The target is the phosphatidylglycerol/phosphatidylinositol transfer protein from Dermatophagoides farinae.

Target sequence: MTNFGTIYFGLIFATFSALENNNAEQMFEIDIQPCHRLIDTPELVTIDSCKYGQQRCHILEPGNNYTFTIQFQNQIPAIKLFIRLYALINRKRYRLPLFQEKNFCSKMTSIISGEKPKNCPLVAYDIYRFVIPLCVPESAPNFRGQLKLLMVNENKQKLFCTNMPLWIQPPRY

Starting minibinder: NSDEEEQEAFAELFREYQRETRKAKTKEDKEKVAEKIRKKLKKNGLDLDAGTVIAVFSLEPMKDFE

Folding the sequences together gives this model.
Amino acid sequence: MTNFGTIYFGLIFATFSALENNNAEQMFEIDIQPCHRLIDTPELVTIDSCKYGQQRCHILEPGNNYTFTIQFQNQIPAIKLFIRLYALINRKRYRLPLFQEKNFCSKMTSIISGEKPKNCPLVAYDIYRFVIPLCVPESAPNFRGQLKLLMVNENKQKLFCTNMPLWIQPPRY
Amino acid sequence: NSDEEEQEAFAELFREYQRETRKAKTKEDKEKVAEKIRKKLKKNGLDLDAGTVIAVFSLEPMKDFE
């Protein structure tokens, strides 16, 4: 006496397992924290590579390039957009002289329309995405800490601010 | 020193590290640059862990993004 239902059930499960093993594009989220309760936080910060295969990744390996993608909702009028990066060392903030005087207006992409505005101002309450590309040289020593990312307009009003973990370490085998 | 002077000293050392390490062609020469910066951190009164500072100083934008 053959158990016909059991055989069919087993085949269906095997088929599902193969389909669920599909390769999906991975966005590696960084576990961001607010800077201050009165300053907006980005909706999302992702990184384009994670050697440990984790969805939440903050470990950078020497010798690699990384692209950070920042997504935020615009609340404040701006005709120029500037980034300030800080390293948090020994409970103090030190501003990194990176991207100084670079206007990010032309670097924005609207999530809703998919268009890149040629100039500011950005549309109020629209959601924008931009990238920050960083290189970690092979000679970089180990680091465990945090970066602070701040965006300001031409009047130094703060559009968003976030703290994020960033570690630099060689891969472990 | 005021907070502004400390920030400016940090930024100047960041720029010096970047400039000198780009000139350095070997790993040994890059380590010499790092040691020089460690000494200048002390001399400028920056009470910071030098290994941590050098790691942060190593971050740079990709060349095409400028």

All structures and outcomes here come from a prediction model rather than from measurement, so real binding may differ.

The first design makes two substitutions in the binder, Ser58Ala in helix 3 and Glu66Gln at the C-terminus, and is a poorer predicted binder than the start. Alanine sits against the target's Pro137 and Ala140 as serine does, and residue 66 keeps its backbone hydrogen bond to target Lys102. A hydroxyl and a negative charge are gone, but the unchanged contacts do not explain the decline.

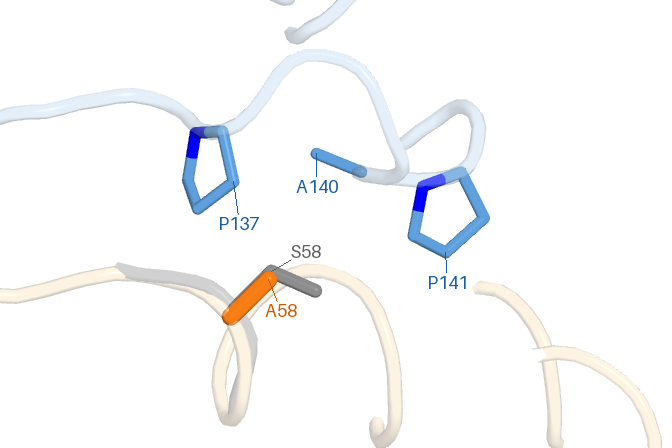
Ser58Ala beside target Pro137, Ala140 and Pro141, with the old side chain in gray, the new one in orange and target residues in blue. Here and below, any dashes link polar atoms that lie close in one sampled model; only those that persist from model to model count as bonds in the text.

Thr52Met and Ala55Leu, both in helix 3 of the starting binder, are predicted to diminish binding sharply. Originally, Thr52 meets the target's Ile89 and Phe143, while Ala55 nestles against its Pro141 and Phe143. After the change, the binder cannot be placed reliably. Larger side chains may crowd this hydrophobic patch, though either substitution could be responsible.

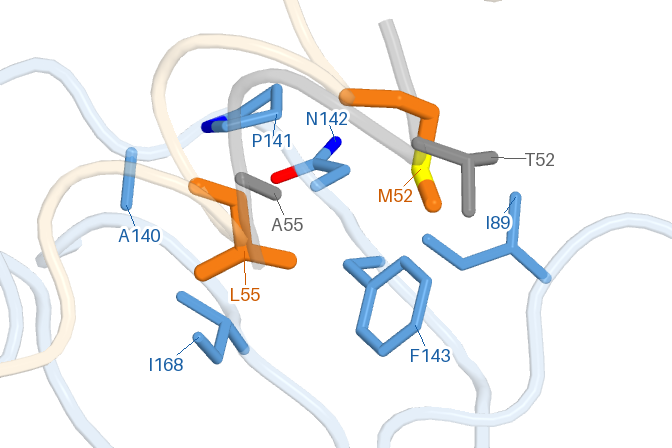
Thr52Met and Ala55Leu with target Ile89, Pro141 and Phe143.

Next come two loop substitutions, Leu48Tyr and Pro61Tyr, which together are expected to hurt. Residue 48 keeps target Ile89 but trades Tyr94 for Asn90. Where Pro61 touches only target Phe99, tyrosine also reaches Leu98, Lys102, Ile132 and Pro133. However, binder Thr52 loses target Ile89 and binder Phe65 loses target Phe99, so the rings may gain their contacts at the expense of their neighbors.

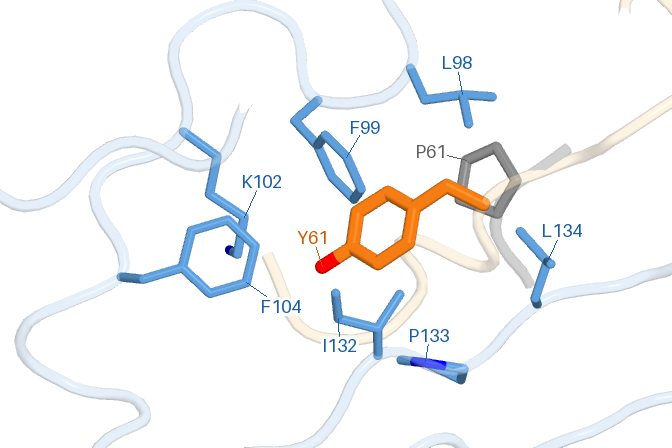
Pro61Tyr among target Leu98, Phe99, Lys102, Ile132 and Pro133.

Pairing Leu48Met with Ala55Leu gives a much poorer predicted binder. The original leucine rests on target Ile89 and Tyr94, and the alanine on target Pro141 and Phe143, but the new complex is too uncertain to read. Both designs containing Ala55Leu share this fate, which suggests, without isolating the cause, that position 55 has little spare room.

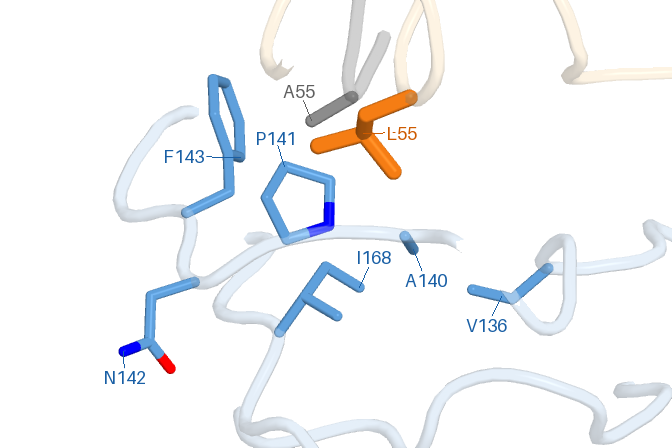
Ala55Leu near target Ala140, Pro141 and Phe143.

Ala55Pro and Ser58Tyr are expected to hurt badly. Proline holds on to target Phe143 but exchanges Pro141 for Ile89. Tyrosine gives up serine's snug fit against target Pro137 and Ala140 and merely skims Cys135, Val136 and Pro137. Binder Val53 gains target Ile89, while binder Thr52 loses both of its partners. Proline lacks the backbone hydrogen that a helix relies on, so helix 3 may be distorted as well as crowded.

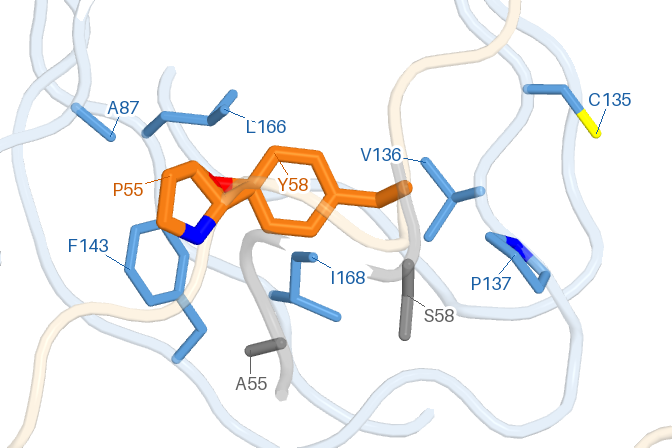
Ala55Pro and Ser58Tyr with target Cys135, Val136, Pro137 and Phe143.

With Phe14Ile in helix 1 and Glu60Tyr in the tail after helix 3, predicted binding diminishes steeply. Binder Phe14 normally spreads its ring across target Leu96, Pro97 and Leu98, and Glu60 forms a backbone-to-backbone hydrogen bond with target Cys135. The altered binder finds no dependable position. Isoleucine may cover that nonpolar stretch less well, but its effect cannot be separated from the tyrosine's.

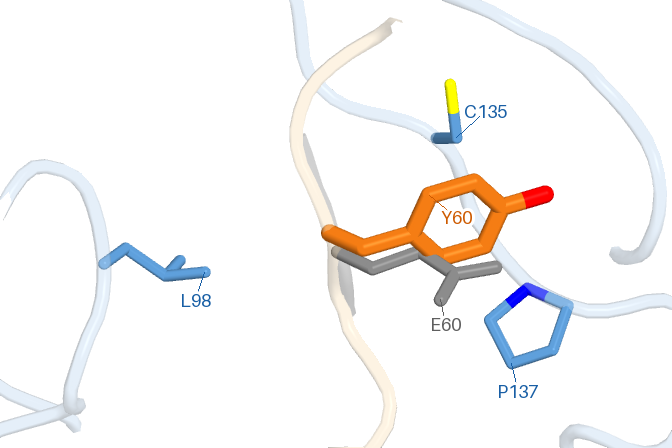
Glu60Tyr alongside target Leu98, Cys135 and Pro137.

Gly51Lys in helix 3 and Glu60Ser in the tail, again applied to the start, are predicted to boost binding. Residue 51 only grazes target Pro141 and Asn142 before and after, and serine preserves the backbone bond to target Cys135. Binder Met62 even loses its backbone bond to target Pro133, so the contacts do not account for the gain. One possibility is that lysine steadies the helix better than flexible glycine. Both substitutions carry forward into the best design so far.

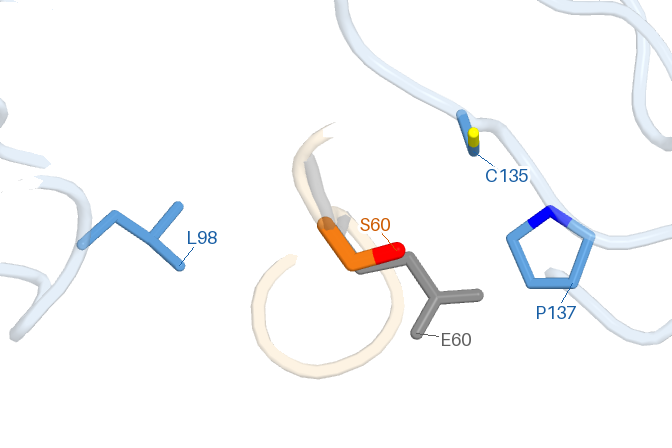
Glu60Ser alongside target Leu98, Cys135 and Pro137.

Adding the loop substitutions Asp47Asn and Pro61Leu makes a better predicted binder. Asp47 hardly reaches target Asn90, whereas the neutral asparagine makes a backbone hydrogen bond to it. Leucine covers the same target residues as proline does at this stage, Leu98 and Phe99. Binder Phe57 gains target Leu96 and binder Met62 recovers its bond to target Pro133, although binder Phe65 leaves target Phe99. Removing a rigid proline may let the tail settle more comfortably. This becomes the best design so far.

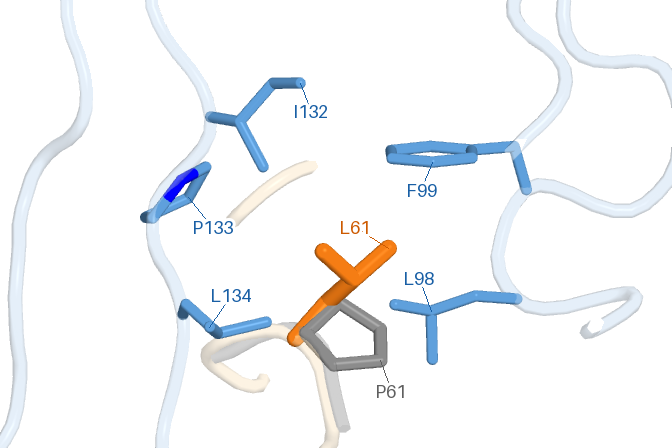
Pro61Leu with target Leu98, Phe99 and Pro133.

Leu48Met and Ser60Tyr, made on that design, are expected to hurt. Methionine retains target Ile89 but loses Tyr94. The new tyrosine keeps the backbone bond to target Cys135 and also leans on Cys135 and Pro137. Binder Leu59 picks up target Val136, while binder Phe57 parts from target Leu96. The extra contact along the tail apparently fails to make up for the hydrophobic packing lost elsewhere.

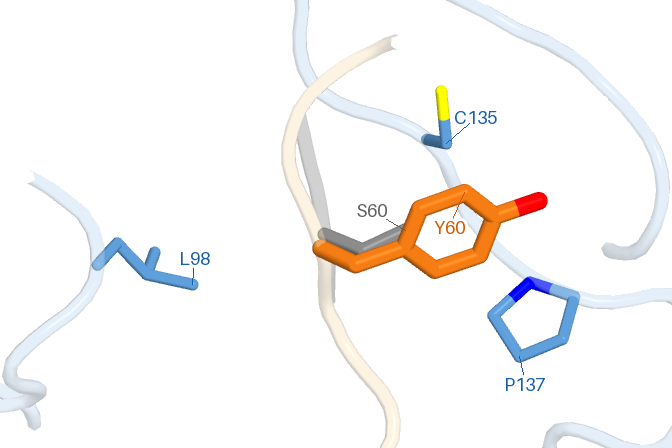
Ser60Tyr next to target Leu98, Cys135 and Pro137.

In helix 1, Glu6Pro and Gln7Leu are predicted to diminish binding greatly. Glu6 has a salt bridge to target Lys92 and a hydrogen bond to Tyr94, and Gln7 hydrogen bonds to the target backbone at Arg93 and Arg95. Nonpolar side chains can do neither job: proline simply abuts target Arg95, and leucine has no lasting partner. Binder Asp3 gains a salt bridge to target Arg93, but binder Phe10, Thr52 and Val56 all shed contacts, suggesting a wider shift in how the binder sits.

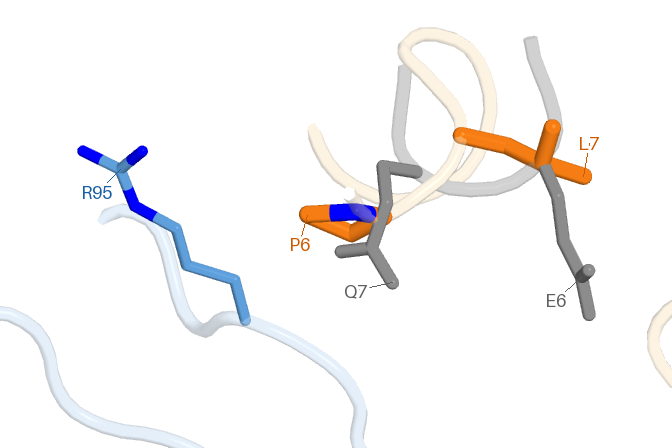
Glu6Pro and Gln7Leu near target Arg95, with the old binder overlaid on the new pose.

The design with Arg15Tyr in helix 1 and Thr52Leu in helix 3 is a poorer predicted binder. Residue 15 lies against target Pro97 either way. Leucine at 52 keeps target Phe143 but loses Ile89, and neighboring binder Lys51 slips off target Pro141. Taken with the earlier methionine, this hints that compact threonine fits the site better than longer hydrophobic side chains.

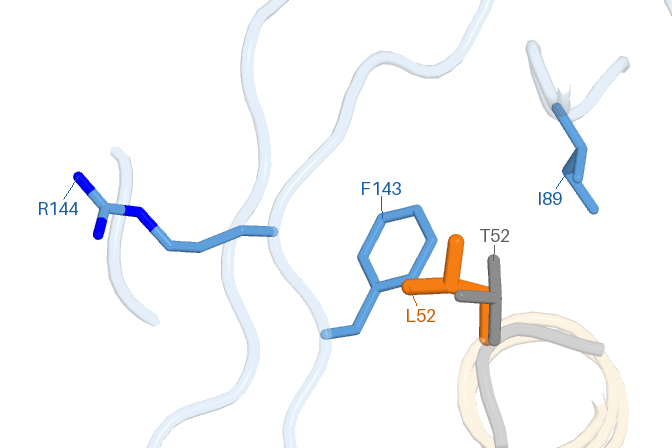
Thr52Leu with target Ile89, Phe143 and Arg144.

Phe10Leu in helix 1, combined with Val53Arg in helix 3, is expected to hurt severely. Phe10 spans target Ile89, Tyr94, Arg95 and Leu96, while Val53 just brushes target Ile89. No trustworthy arrangement emerges for the new complex. Shrinking a central aromatic residue and placing a long, charged side chain beside a nonpolar surface are both plausible causes.

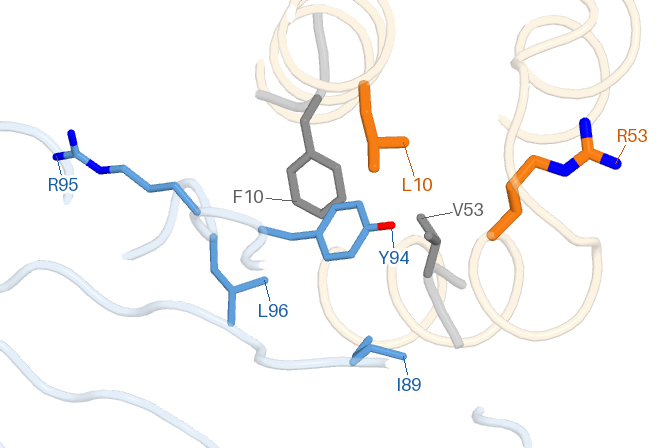
Phe10Leu and Val53Arg with target Ile89, Tyr94, Arg95 and Leu96.

Leu48Ile and Glu66Gln are predicted to diminish binding. Isoleucine meets target Ile89 and Tyr94 just as leucine does. At the tail's end, a faint contact with target Lys102 remains, while that with Lys107 disappears. Binder Phe57 also loses target Leu96. The different branching at 48 may disturb nearby packing, or the neutral glutamine may forfeit some attraction to the lysines.

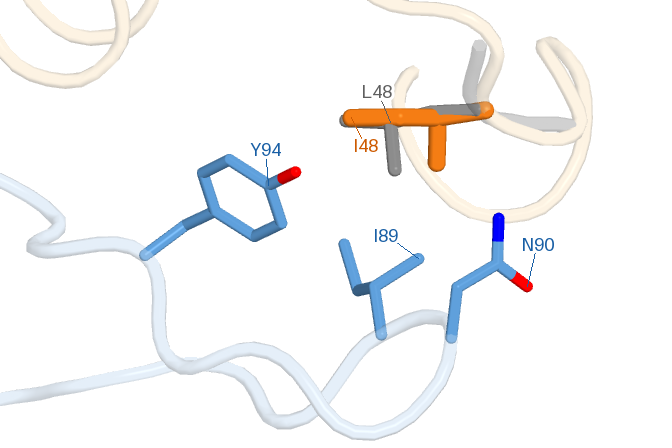
Leu48Ile beside target Ile89, Asn90 and Tyr94.

Combining Ser58Ala with Leu61Pro, which restores the starting proline, yields a far poorer predicted binder. Alanine keeps target Pro137 but loses Ala140, and proline keeps target Phe99 but loses Leu98. Binder Arg15 and Phe65 gain contacts with target Gln100 and Phe99, respectively. Yet binder Phe57 leaves target Leu96, and the backbone bond from binder Met62 to target Pro133 breaks. Both interactions appear in the design that introduces Leu61, supporting the idea that leucine helps seat this region.

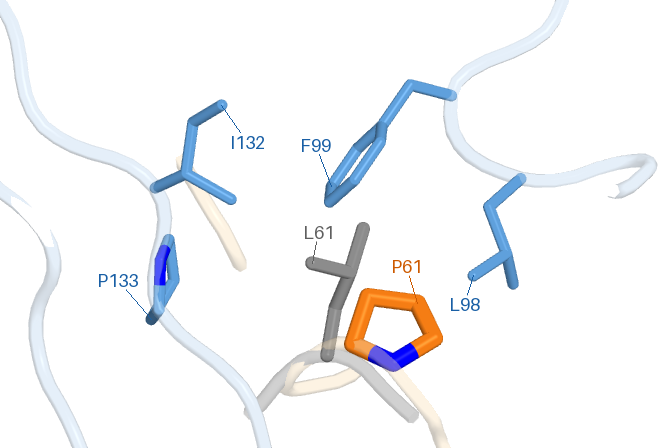
Leu61Pro with target Leu98, Phe99, Ile132 and Pro133.

Asp3Pro, at the start of helix 1, and Ser58Gly, at the end of helix 3, are expected to help. Residue 3 has no persistent target contact in either form. Glycine gives up serine's packing against target Pro137 and Ala140, only glancing off Cys135 and Pro137. Elsewhere, binder Gln7, Leu46 and Ile54 gain packing against target Arg95, Tyr94 and Ser139, respectively, while binder Glu6 releases target Tyr94 and Gln7 loses its bond to target Arg93. The altered helix ends may let the binder resettle, though neither substitution can claim the credit alone. Both join the best design so far.

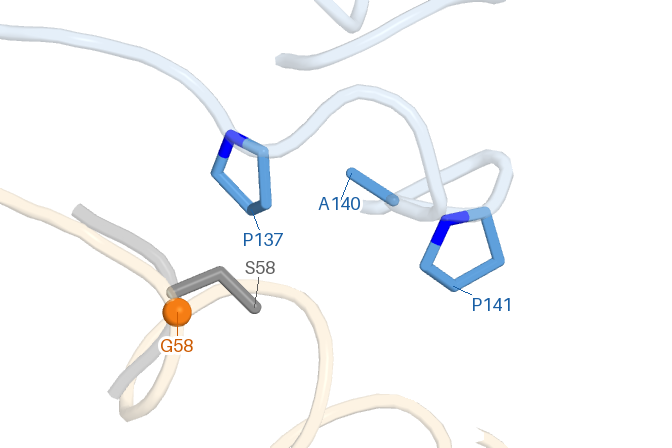
Ser58Gly near target Pro137, Ala140 and Pro141.

From there, Glu6Asp in helix 1 and Leu46Tyr in the loop before helix 3 produce a poorer predicted binder. Aspartate keeps the charge but loses the salt bridge to target Lys92, probably because it is one carbon shorter. Tyrosine touches target Tyr94 as leucine does. Binder Leu48 and Val56 gain target Tyr94 and Leu96, respectively, but binder Asn47 loses its backbone bond to target Asn90.

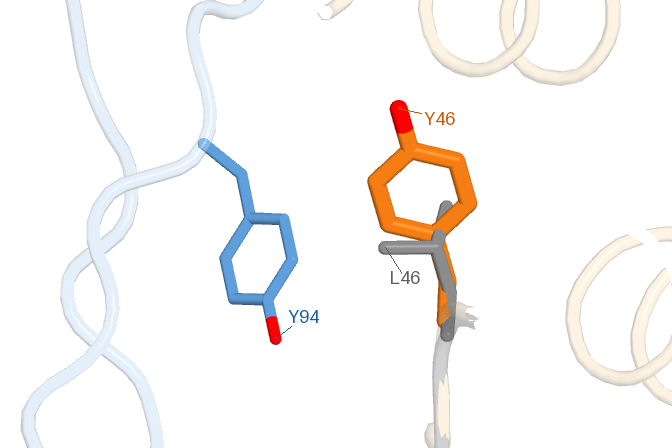
Leu46Tyr next to target Tyr94.

Gln7Tyr in helix 1 and Ile54Trp in helix 3 are predicted to diminish binding drastically. Gln7 lies along target Tyr94 and Arg95 and hydrogen bonds to the latter's backbone, while Ile54 fits against target Ser139 and Pro141. With the rings in place, the binder's position becomes uncertain. Losing the glutamine's amide may matter, as may the added bulk at either site.

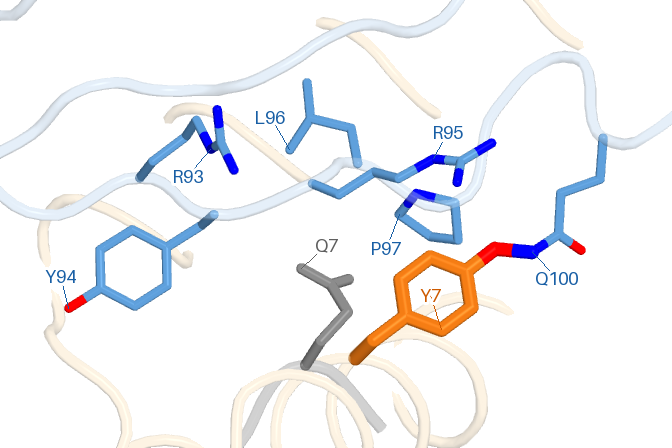
Gln7Tyr with target Arg93, Tyr94 and Arg95.

Phe10Tyr with Glu66Gln is expected to hurt considerably. Residue 10 keeps target Tyr94 but loses Leu96, perhaps because a hydroxyl is awkward in this nonpolar spot. Gln66 replaces faint contacts with target Lys102 and Lys107 with a backbone hydrogen bond to Lys102. Binder Gln7, Leu46 and Leu48 gain contacts too, but binder Asn47 loses its bond to target Asn90. Every design containing Glu66Gln fares worse, so the tyrosine cannot be singled out.

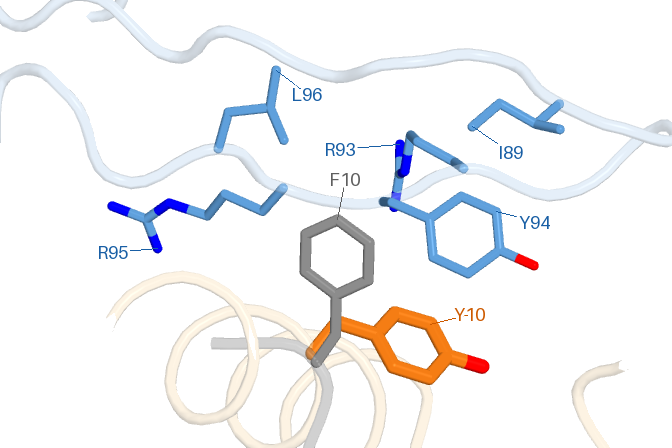
Phe10Tyr among target Ile89, Tyr94, Arg95 and Leu96.

The best design overall carries Asp3Pro, Asp47Asn, Gly51Lys, Ser58Gly, Glu60Ser and Pro61Leu. It is a far better predicted binder than the start, and its interface is modelled with confidence.

Final sequence: NSPEEEQEAFAELFREYQRETRKAKTKEDKEKVAEKIRKKLKKNGLNLDAKTVIAVFGLSLMKDFE

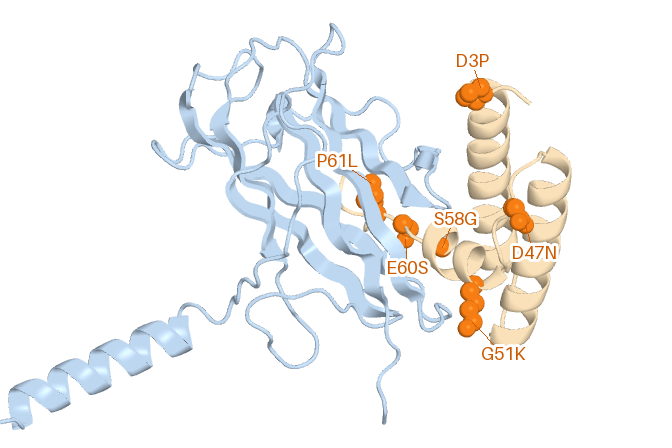
The whole final complex, with the target in pale blue, the binder in pale orange and side chains that differ from the start as orange spheres.

The predictions favor a binder that covers this target's hydrophobic surface with closely fitted side chains, although substitutions always come in pairs here, so each preference is an inference. On the binder's helix 1, that means phenylalanines at 10 and 14 over the target stretch from Tyr94 to Leu98. Beside them, position 6 suits a glutamate long enough to reach target Lys92, and position 7 a glutamine that can hydrogen bond to the target backbone.

In the binder's middle loop, Leu46 and Leu48 cover target Tyr94 and Ile89, while Asn47 bonds to target Asn90. Helix 3 does best with compact residues, Thr52, Ala55 and Val56, around target Phe143, along with lysine at 51, isoleucine at 54 and glycine at 58. In the binder's tail, the predictions favor backbone bonds from Ser60 and Met62 to target Cys135 and Pro133, leucine at 61 against target Leu98 and Phe99, and Phe65 against target Lys102 and Phe104.

The binder changes to avoid are extra bulk at 52 and 55, tyrosine at 58 or 60, proline at 55 or 61, replacements for Leu48 or the helix 1 phenylalanines, and loss of Glu6, Gln7 or the terminal glutamate. Larger side chains sometimes touch more of this target, but predicted binding tends to suffer when established contacts give way around them.